# A helical minibinder against a Bacillales lactoylglutathione lyase family enzyme

The starting design was an 82-residue minibinder that laid two helices across several strands and adjoining loops of its target, a catechol 2,3-dioxygenase-like lactoylglutathione lyase family enzyme from Bacillales. All structures and outcomes described here are computed predictions, plausible but untested by experiment.

Target sequence: MSHSLFNGIHYIRIPVVNLSESVSWYSECLQFTLKFNRGDLAVLSLEEGPLFVLVEADENSRGHFFKNGEPEFSVGLTTSNINRLYNYLVDQDVKVEPIQEDEGHQFFHFYDPNGNKLQVHN

Starting design: SEMEEIQAAIKQLQDIIEEFTAELAELQAKYAQAKAELTGSELSKEKVEKLRRQVNITIQILAFLYHLLGQSRKKAAAVAAQ

The two are predicted to dock like this:
């Protein structure tokens, strides 16, 4: 038996309005790997981390929370080259916020086509 | 009917599970071979690590698929009890 109560985070679920469009965006634009699509949900993955499950949901559903009336990301991603990623996302017309720096790390926020706020850092 | 739709979904999940079960077996064989051929080179180490990640992801997908199958079977049982 493991030394901890849990072995890891198996998957996260992100609400989307149109599954086929969101699958295309995450797989083609963000280069996530589509594993399968059931029609009402799809499972994607990166090389590491939990499975990334897109779930078709009501239009007002969100894959983030609010703090003081402002959206706050629930999902943080890592990248090895944050400037290259930023420029790539701008070139893809992804909604991005400016790169910021905090305690020696650079990060920025970006949004998927459903308006879900995500963070990426180096 | 609702029951027929649920049973079709169960069949679809079983087919997908079978596909990933076969892929897992193939990946596990490739991983074992890569480990047996492991050298000190960075390319050899990278190949082993990539296959390890692929094996792990496929195991996680199967676990998720079995969860979905279990939920579909519970739904079928609930409909049958109506």
């Amino acid at each position: 038996m493991s030394h901890s109560l849990f072995n890891g985070i198996h998957y996260i679920r992100i609400p989307v309005v149109n599954l086929s469009e969101s699958v295309s965006w995450y797989s083609e634009c963000l280069q996530f790997t589509l594993k399968f699509n059931r029609g009402d949900l799809a499972v994607l993955s990166l090389e590491e981390g939990p499975l990334f499950v897109l779930v078709e949901a009501d239009e007002n559903s969100r894959g983030h929370f609010f703090k003081n009336g402002e959206p706050e990301f629930s999902v943080g991603l890592t990248t090895s080259n944050i400037n290259r990623l930023y420029n790539y996302l701008v070139d893809q017309d992804v909604k991005v916020e400016p790169i910021q720096e905090d305690e020696g790390h650079q990060f920025f926020h970006f949004y998927d086509p459903n308006g879900n706020k995500l963070q990426v850092h180096n | 009917s609702e029951m027929e739709e649920i049973q079709a979904a169960i069949k679809q999940l079983q087919d997908i599970i079978e596909e990933f079960t076969a892929e897992l077996a193939e990946l596990q064989a490739k991983y074992a071979q890569a480990k047996a051929e492991l050298t000190g080179s960075e390319l050899s180490k990278e190949k082993v690590e990539k296959l390890r990640r692929q094996v792990n992801i496929t195991i996680q997908i199967l676990a998720f698929l079995y969860h979905l199958l279990g939920q579909s079977r519970k739904k079928a049982a609930a409909v049958a009890a109506q």

The target's Phe36 lay at the centre, surrounded by binder Ile16 and Phe20 from helix 1 and Ile61, Phe64, Leu65 and Leu68 from helix 2. Helix 2 also reached the target's loops, where binder Gln60 met His10 and binder Arg53 paired with Glu47 and Glu48. Each trial was compared with its parent, the best design up to that point.

## Trial 1: S72E

Binder Ser72, on helix 2, had no lasting contact with the target. On a first assessment, its mutation to glutamate seemed to help predicted binding. Glu72 formed a salt bridge with target Arg38, although binder Phe64 lost contact with target Phe36. The longer, acidic side chain probably reached a charge that serine could not use. S72E was carried forward.

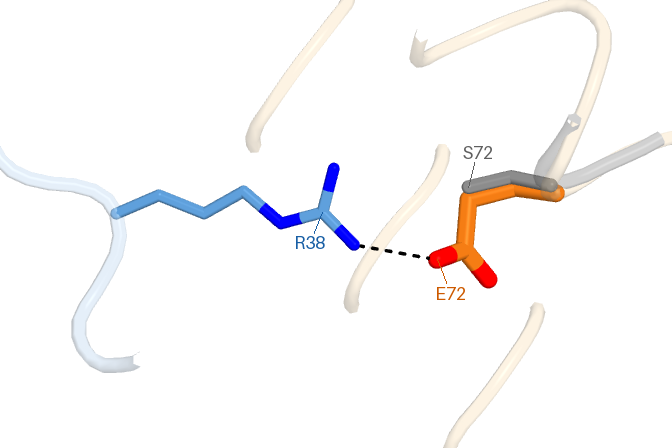
S72E beside target Arg38, with the old side chain gray, the new one orange and the target's residues blue. Each close-up shows one of several predicted models, with close polar atoms joined by dashes; the text goes by what most predictions agree on, which may be fewer bonds.

## Trial 2: F64Y

Binder Phe64 rested against the target's strand residues Tyr11, Val43 and Val53. Placing tyrosine in this part of the interface had a neutral influence on computed binding. Tyr64 kept the same partners, suggesting that the ring did the work and the hydroxyl added little. The parent was retained.

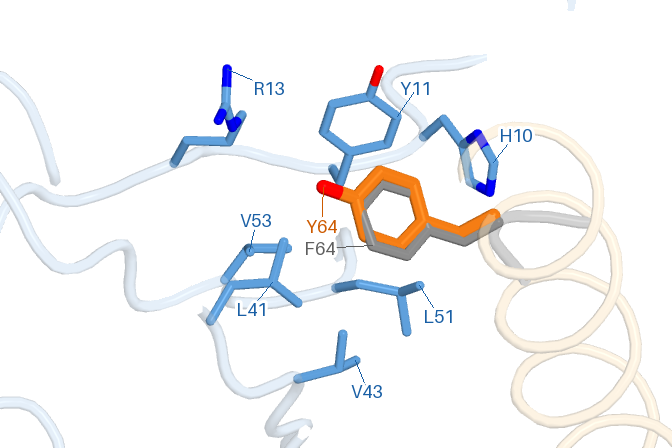
F64Y among target His10, Tyr11, Arg13, Leu41, Val43, Leu51 and Val53.

## Trial 3: F20Y

Binder Phe20 lay against target Lys35 and Phe36. The model suggested that tyrosine here left affinity where it was. Tyr20 stayed against Lys35 and hydrogen-bonded to its backbone, but no longer touched Phe36. The polar gain may have offset the lost packing, and the mutation was not kept.

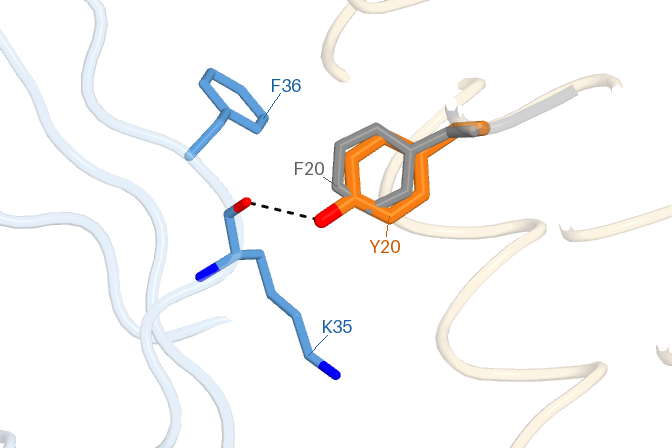
F20Y beside target Lys35 and Phe36.

## Trial 4: R53P

Binder Arg53 formed salt bridges with target Glu47 and Glu48. Following its mutation to proline, the modelled complex showed impaired binding. Pro53 only grazed Glu47, while elsewhere binder Gln12 came against target Arg38. The lost charge pairs were a likely cause, perhaps compounded by proline's tendency to distort a helix. Arg53 stayed.

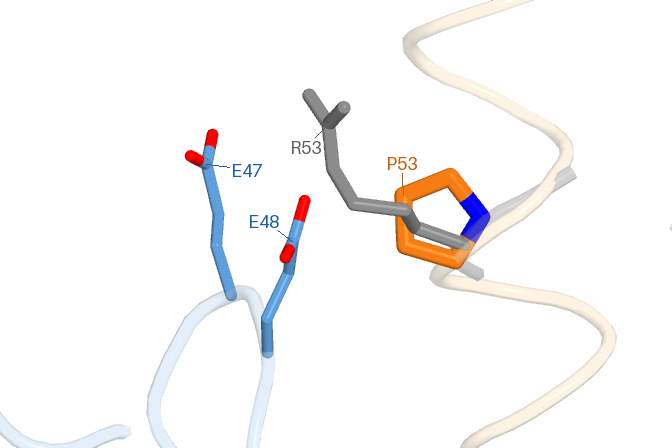
R53P beside target Glu47 and Glu48.

## Trial 5: F20Y/L65Q

Binder Phe20 touched target Lys35 and Phe36, and binder Leu65 met Phe36 from helix 2. When tyrosine and glutamine were introduced in their places, the prediction was looser binding. The binder could not be placed reliably, so its new contacts were unknown. Because F20Y alone had been neutral, L65Q was the probable cause, putting a polar amide where leucine had covered an aromatic ring. The pair was discarded.

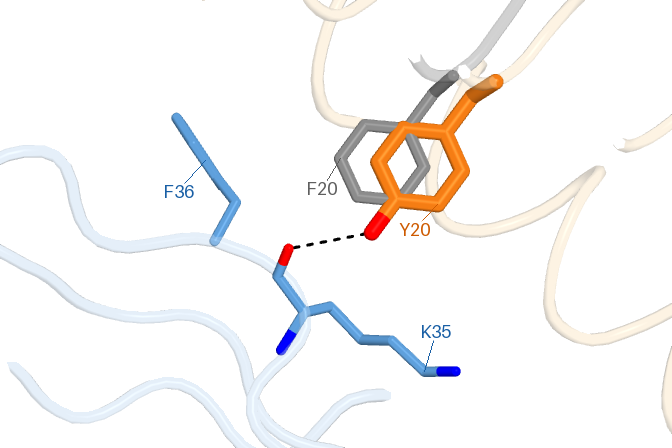
The F20Y mutation with target Lys35 and Phe36.

## Trial 6: F20V

Valine replaced binder Phe20, the ring beside target Lys35 and Phe36. At first look, the mutation seemed to hurt predicted binding. No dependable arrangement of the complex emerged. A short, branched side chain probably could not span the distance from helix 1 to the target strand, and the parent stood.

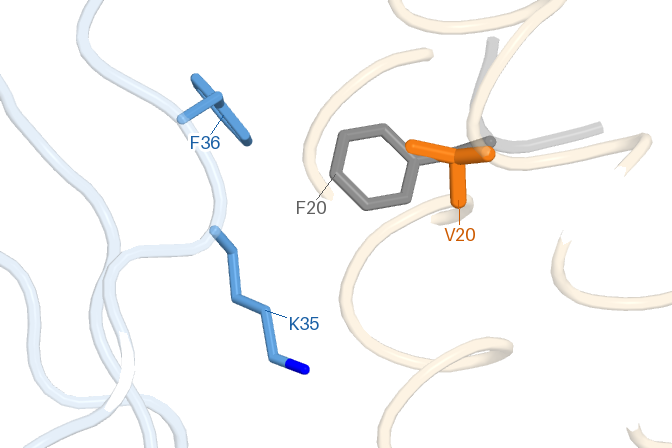
F20V near target Lys35 and Phe36.

## Trial 7: F20M/Q60V

Methionine replaced binder Phe20, next to target Lys35 and Phe36. Valine replaced binder Gln60, which touched target His10 and Leu51 and made a backbone hydrogen bond to His10. Together these interface mutations strongly disfavored binding in the model. The bound geometry was uncertain, and this trial alone could not divide the blame. Disturbing both helices at once may explain the size of the loss. Neither mutation was kept.

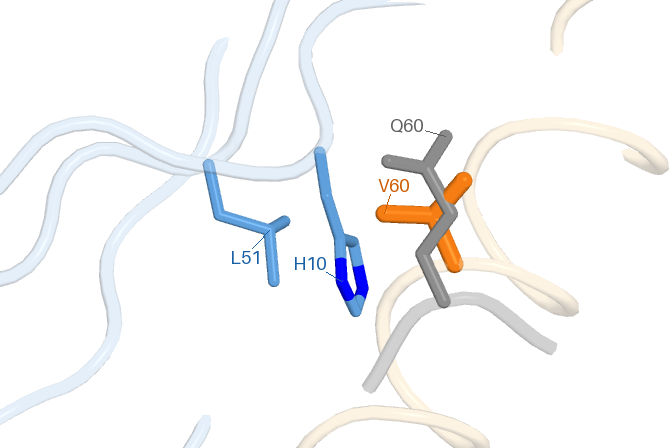
The Q60V mutation with target His10 and Leu51.

## Trial 8: I16F/F20W

Two side chains on the binder's helix 1 were enlarged: Ile16, which touched target Phe36, and Phe20, which touched target Lys35 and Phe36. The model indicated that the pair left affinity about as before. Phe16 kept the Phe36 contact, Trp20 held only Lys35, and binder Gln12 gained contact with target Arg38. The site apparently had room for the extra bulk without profiting from it, so the parent remained.

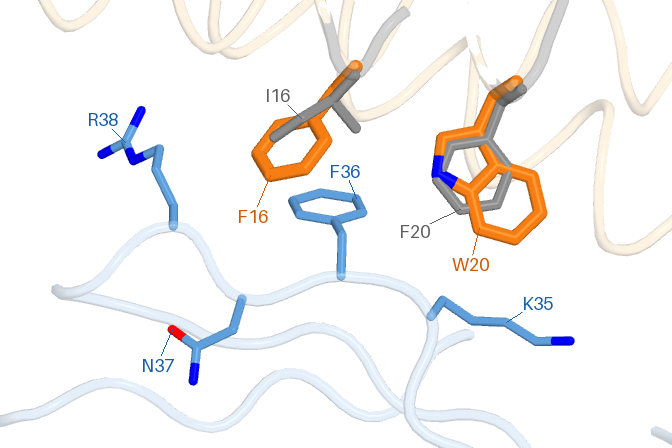
I16F/F20W beside target Lys35, Phe36, Asn37 and Arg38.

## Trial 9: L13E/I57F

In the parent, Leu13 on helix 1 leaned on target Arg38, and Ile57 on helix 2 on target Glu47. Following their mutation to glutamate and phenylalanine, the complex showed poorer computed binding. Yet Glu13 made a salt bridge with Arg38, Phe57 spread over target Ser45, Glu47, Glu48 and Leu51, and binder Phe64 regained target Phe36. These contacts did not explain the loss, and the pair was set aside.

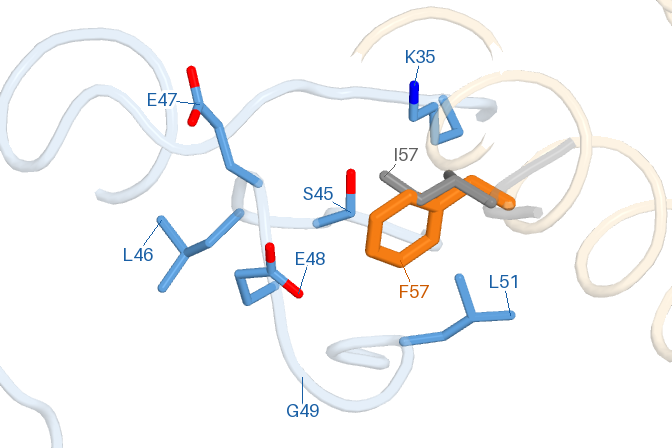
The I57F mutation among target Lys35, Ser45, Glu47, Glu48 and Leu51.

## Trial 10: F20M

Methionine again replaced binder Phe20 beside target Lys35 and Phe36, this time alone. With it introduced, predicted binding was looser, and the model settled on no reliable placement. A flexible hydrophobic chain apparently could not substitute for a flat ring, since only aromatic replacements had been tolerated here. The loss was smaller than with F20M/Q60V, implying that Q60V had added harm in that pair. Phe20 was retained.

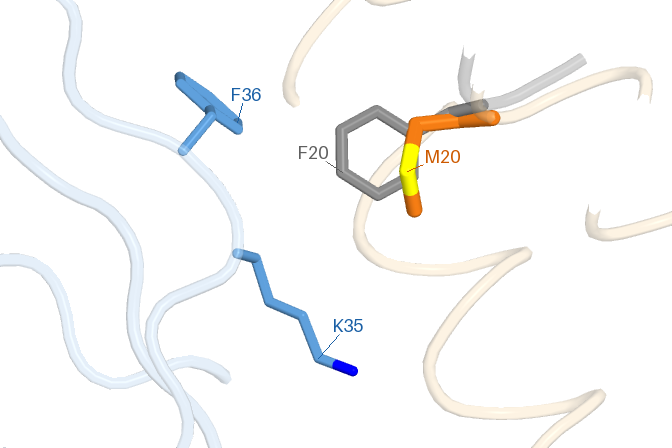
F20M next to target Lys35 and Phe36.

## Trial 11: I61V/A63R

On helix 2, binder Ile61 contacted target Lys35, Phe36 and Leu51, while binder Ala63 just brushed target His10. On assessment, mutating them to valine and arginine seemed to help modelled binding. Val61 kept the same partners, Arg63 still only brushed His10, and binder Gln60 gained a further hydrogen bond to that histidine. The helix may have settled more favorably, but neither mutation could be credited separately. Both entered the parent.

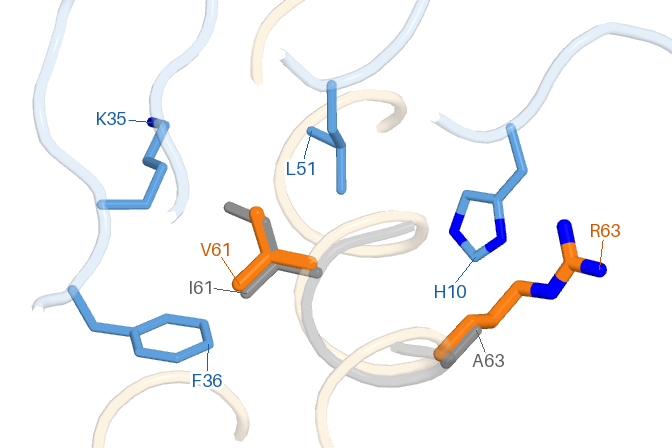
I61V/A63R with target His10, Lys35, Phe36 and Leu51.

## Trial 12: E49D

Binder Glu49, on helix 2, sat near the like charge of target Glu48. Shortening it to aspartate at this edge of the interface was neutral for predicted binding. Asp49 made no persistent target contact, so any repulsion it relieved was probably minor. The mutation was not adopted.

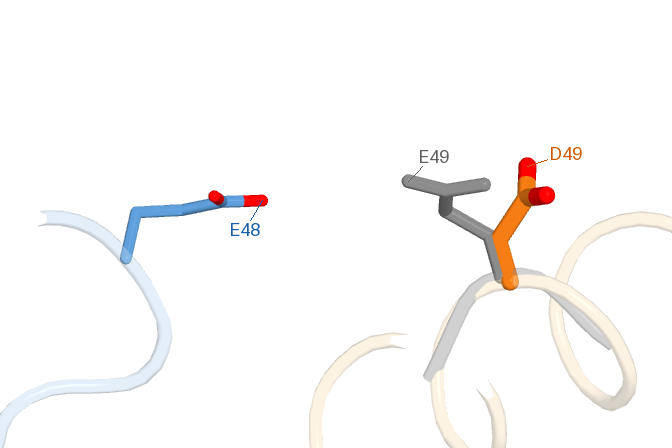
E49D near target Glu48.

## Trial 13: I16W

Binder Ile16 touched only Phe36 of the target. The model suggested that tryptophan here left affinity higher than before. Trp16 extended along target Phe36, Asn37 and Arg38. Elsewhere, binder Ile57 gained target Ser45 and binder Phe64 gained target His10, while binder Phe20 lost Phe36. The broad indole probably covered a stretch of strand beyond isoleucine's reach. I16W was carried forward.

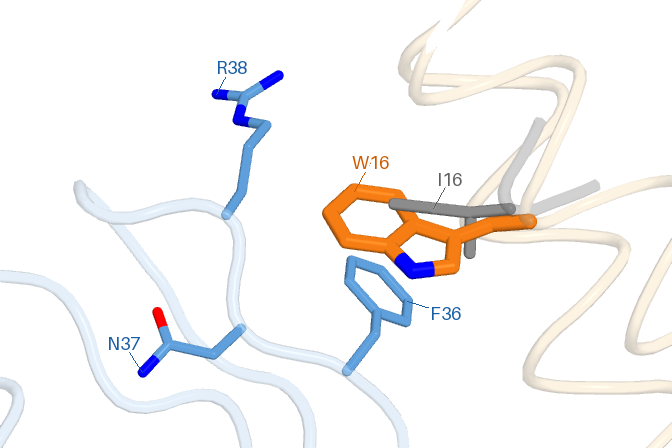
I16W alongside target Phe36, Asn37 and Arg38.

## Trial 14: Q60L

Binder Gln60 lay against target His10 and Leu51, with both backbone and side-chain hydrogen bonds to His10. Following its mutation to leucine, the modelled complex showed unchanged binding. Leu60 lost the side-chain bond but preserved the rest, and binder Ile57 gained contact with target Glu48. Reach and packing therefore seemed to matter more than the amide, which would also fit the earlier cost of the shorter, β-branched valine. The parent kept Gln60.

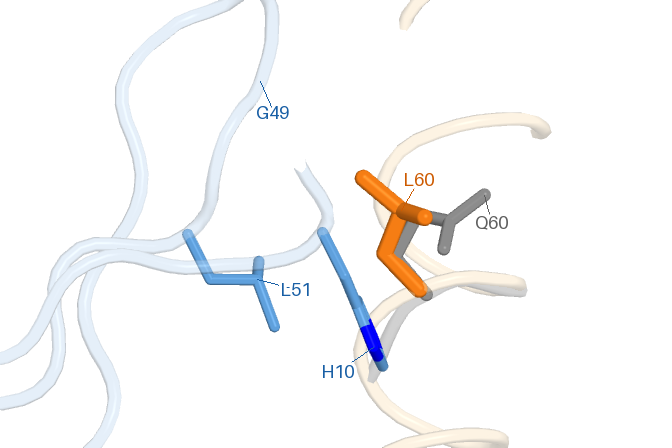
Q60L with target His10, Gly49 and Leu51.

## Trial 15: R53H/I57L

Binder Arg53 paired with target Glu47 and Glu48, and binder Ile57 rested on target Ser45. Introducing histidine and leucine at these positions gave looser computed binding. His53 touched and hydrogen-bonded to Glu48 but made no salt bridge, Leu57 met Glu47 instead of Ser45, and binder Arg52 lost its own salt bridge to Glu48. Weaker charge pairing was a plausible cause, although I57L may have contributed. Both mutations were dropped.

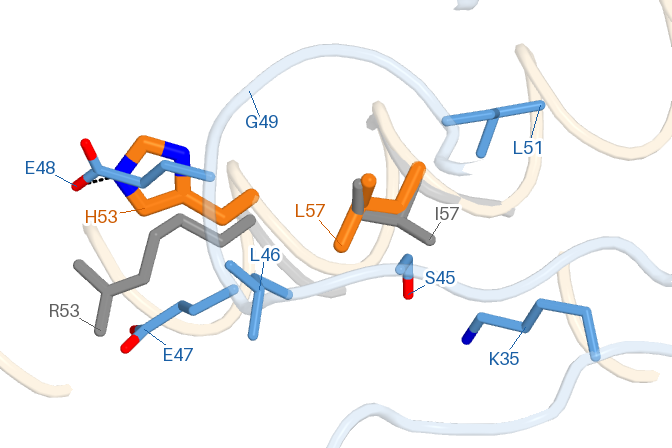
R53H/I57L beside target Lys35, Ser45 through Gly49, and Leu51.

## Trial 16: W16L

Binder Trp16 spanned target Phe36, Asn37 and Arg38. On inspection, its mutation to leucine seemed to hurt predicted binding. Leu16 reached only Phe36, as isoleucine and phenylalanine had, and binder Phe64 lost target His10. This supported the inference that tryptophan's advantage lay in its wider coverage, and Trp16 stayed.

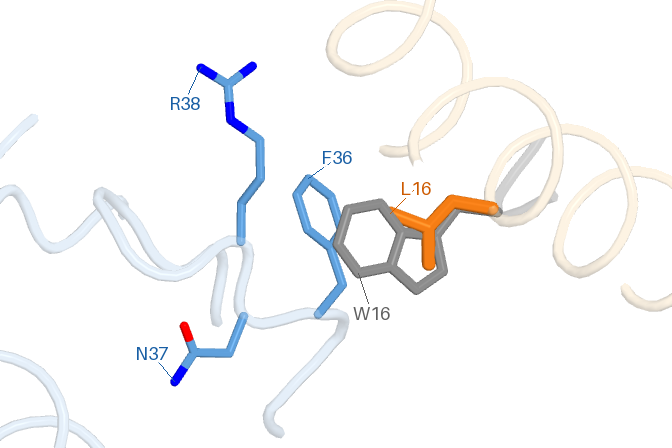
W16L alongside target Phe36, Asn37 and Arg38.

## Trial 17: T21N

Binder Thr21, on helix 1, made no sustained contact with the target. Asparagine at this position had a neutral influence on modelled binding. Asn21 likewise found no partner, as might be expected of a polar exchange away from the interface. The parent was unchanged.

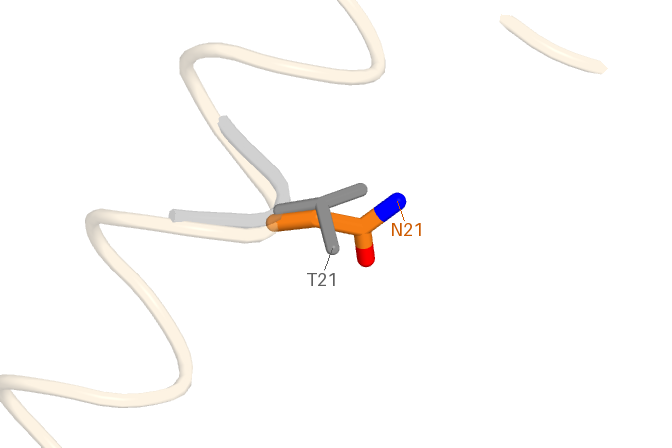
T21N, with no target residue close enough to be drawn.

## Trial 18: I57E

Binder Ile57 rested on target Ser45. According to the model, glutamate here left affinity lower than before. Glu57 nevertheless formed a salt bridge with target Lys35 and a hydrogen bond with Ser45, while binder Arg52 lost its salt bridge to target Glu48. That loss, and the cost of placing a carboxylate near an acidic loop, may have outweighed the new bonds. Ile57 was retained.

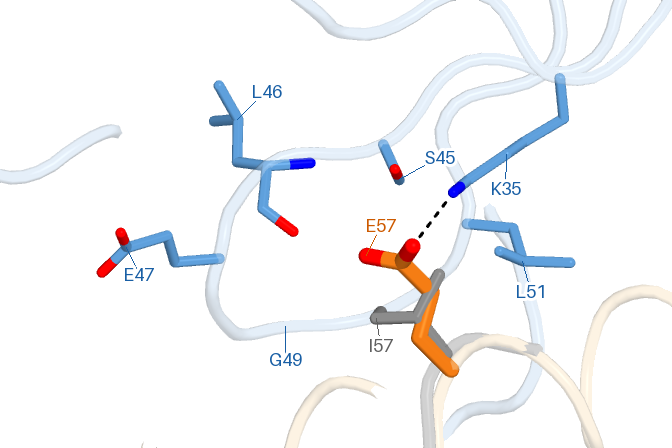
I57E among target Lys35, Ser45, Leu46, Glu47, Gly49 and Leu51.

## Trial 19: H67L/R73F

Neither His67 nor Arg73, both on the binder's helix 2, touched the target consistently. Following their mutation to leucine and phenylalanine, the complex showed improved predicted binding. Leu67 lightly touched target His10 and Tyr11, Phe73 had no regular partner, and binder Phe64 gained target Leu51. Leucine may have extended the nonpolar surface around Phe64, but the contacts offered only a partial explanation and neither mutation was tested alone. Both were kept.

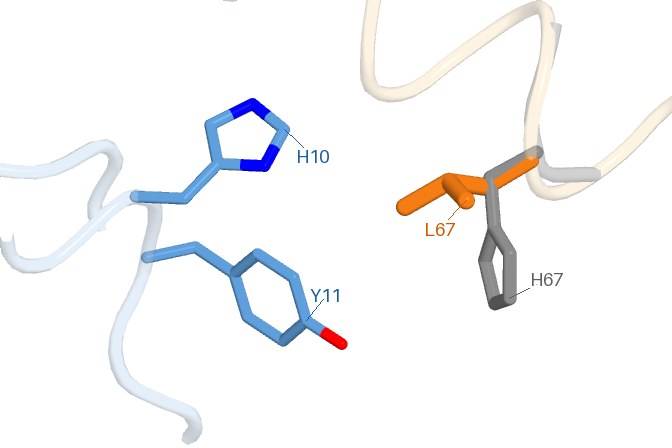
The H67L mutation with target His10 and Tyr11.

## The final design and what the target favors

The best design carried I16W/I61V/A63R/H67L/S72E/R73F. It was predicted to bind far better than the starting design, and its interface was modelled with confidence.

Final design: SEMEEIQAAIKQLQDWIEEFTAELAELQAKYAQAKAELTGSELSKEKVEKLRRQVNITIQVLRFLYLLLGQEFKKAAAVAAQ

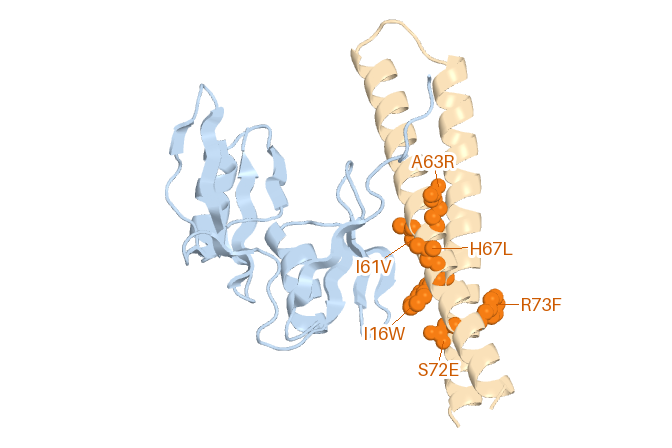
The whole final complex, with the target pale blue, the binder pale orange and the side chains that differ from the start as orange spheres.

The predictions favored a hydrophobic core around target Phe36, supplied by binder Trp16, Val61, Phe64, Leu65 and Leu68. Binder position 16 did best with tryptophan, which also covered target Asn37 and Arg38. Position 20 called for an aromatic ring against target Lys35, and position 64 accepted phenylalanine or tyrosine over target Tyr11, Val43 and Val53. At position 60, glutamine or leucine suited target His10 and Leu51.

Around this core, the predictions favored complementary charges: binder Arg52 and Arg53 facing the target's Glu47–Glu48 loop, and glutamate at binder position 72, which paired with target Arg38 when introduced, although that bridge was not among the final contacts. I61V/A63R and H67L/R73F were supported only as pairs.

The changes to avoid, on the same computed evidence, were non-aromatic residues at binder position 20, a smaller aliphatic residue in place of Trp16, removal of Arg53, glutamate at 57, and probably glutamine at 65 or valine at 60. A new salt bridge did not by itself ensure better predicted binding: glutamate helped where it replaced an unengaged serine, whereas the variants that put it in place of a hydrophobic contact fared worse.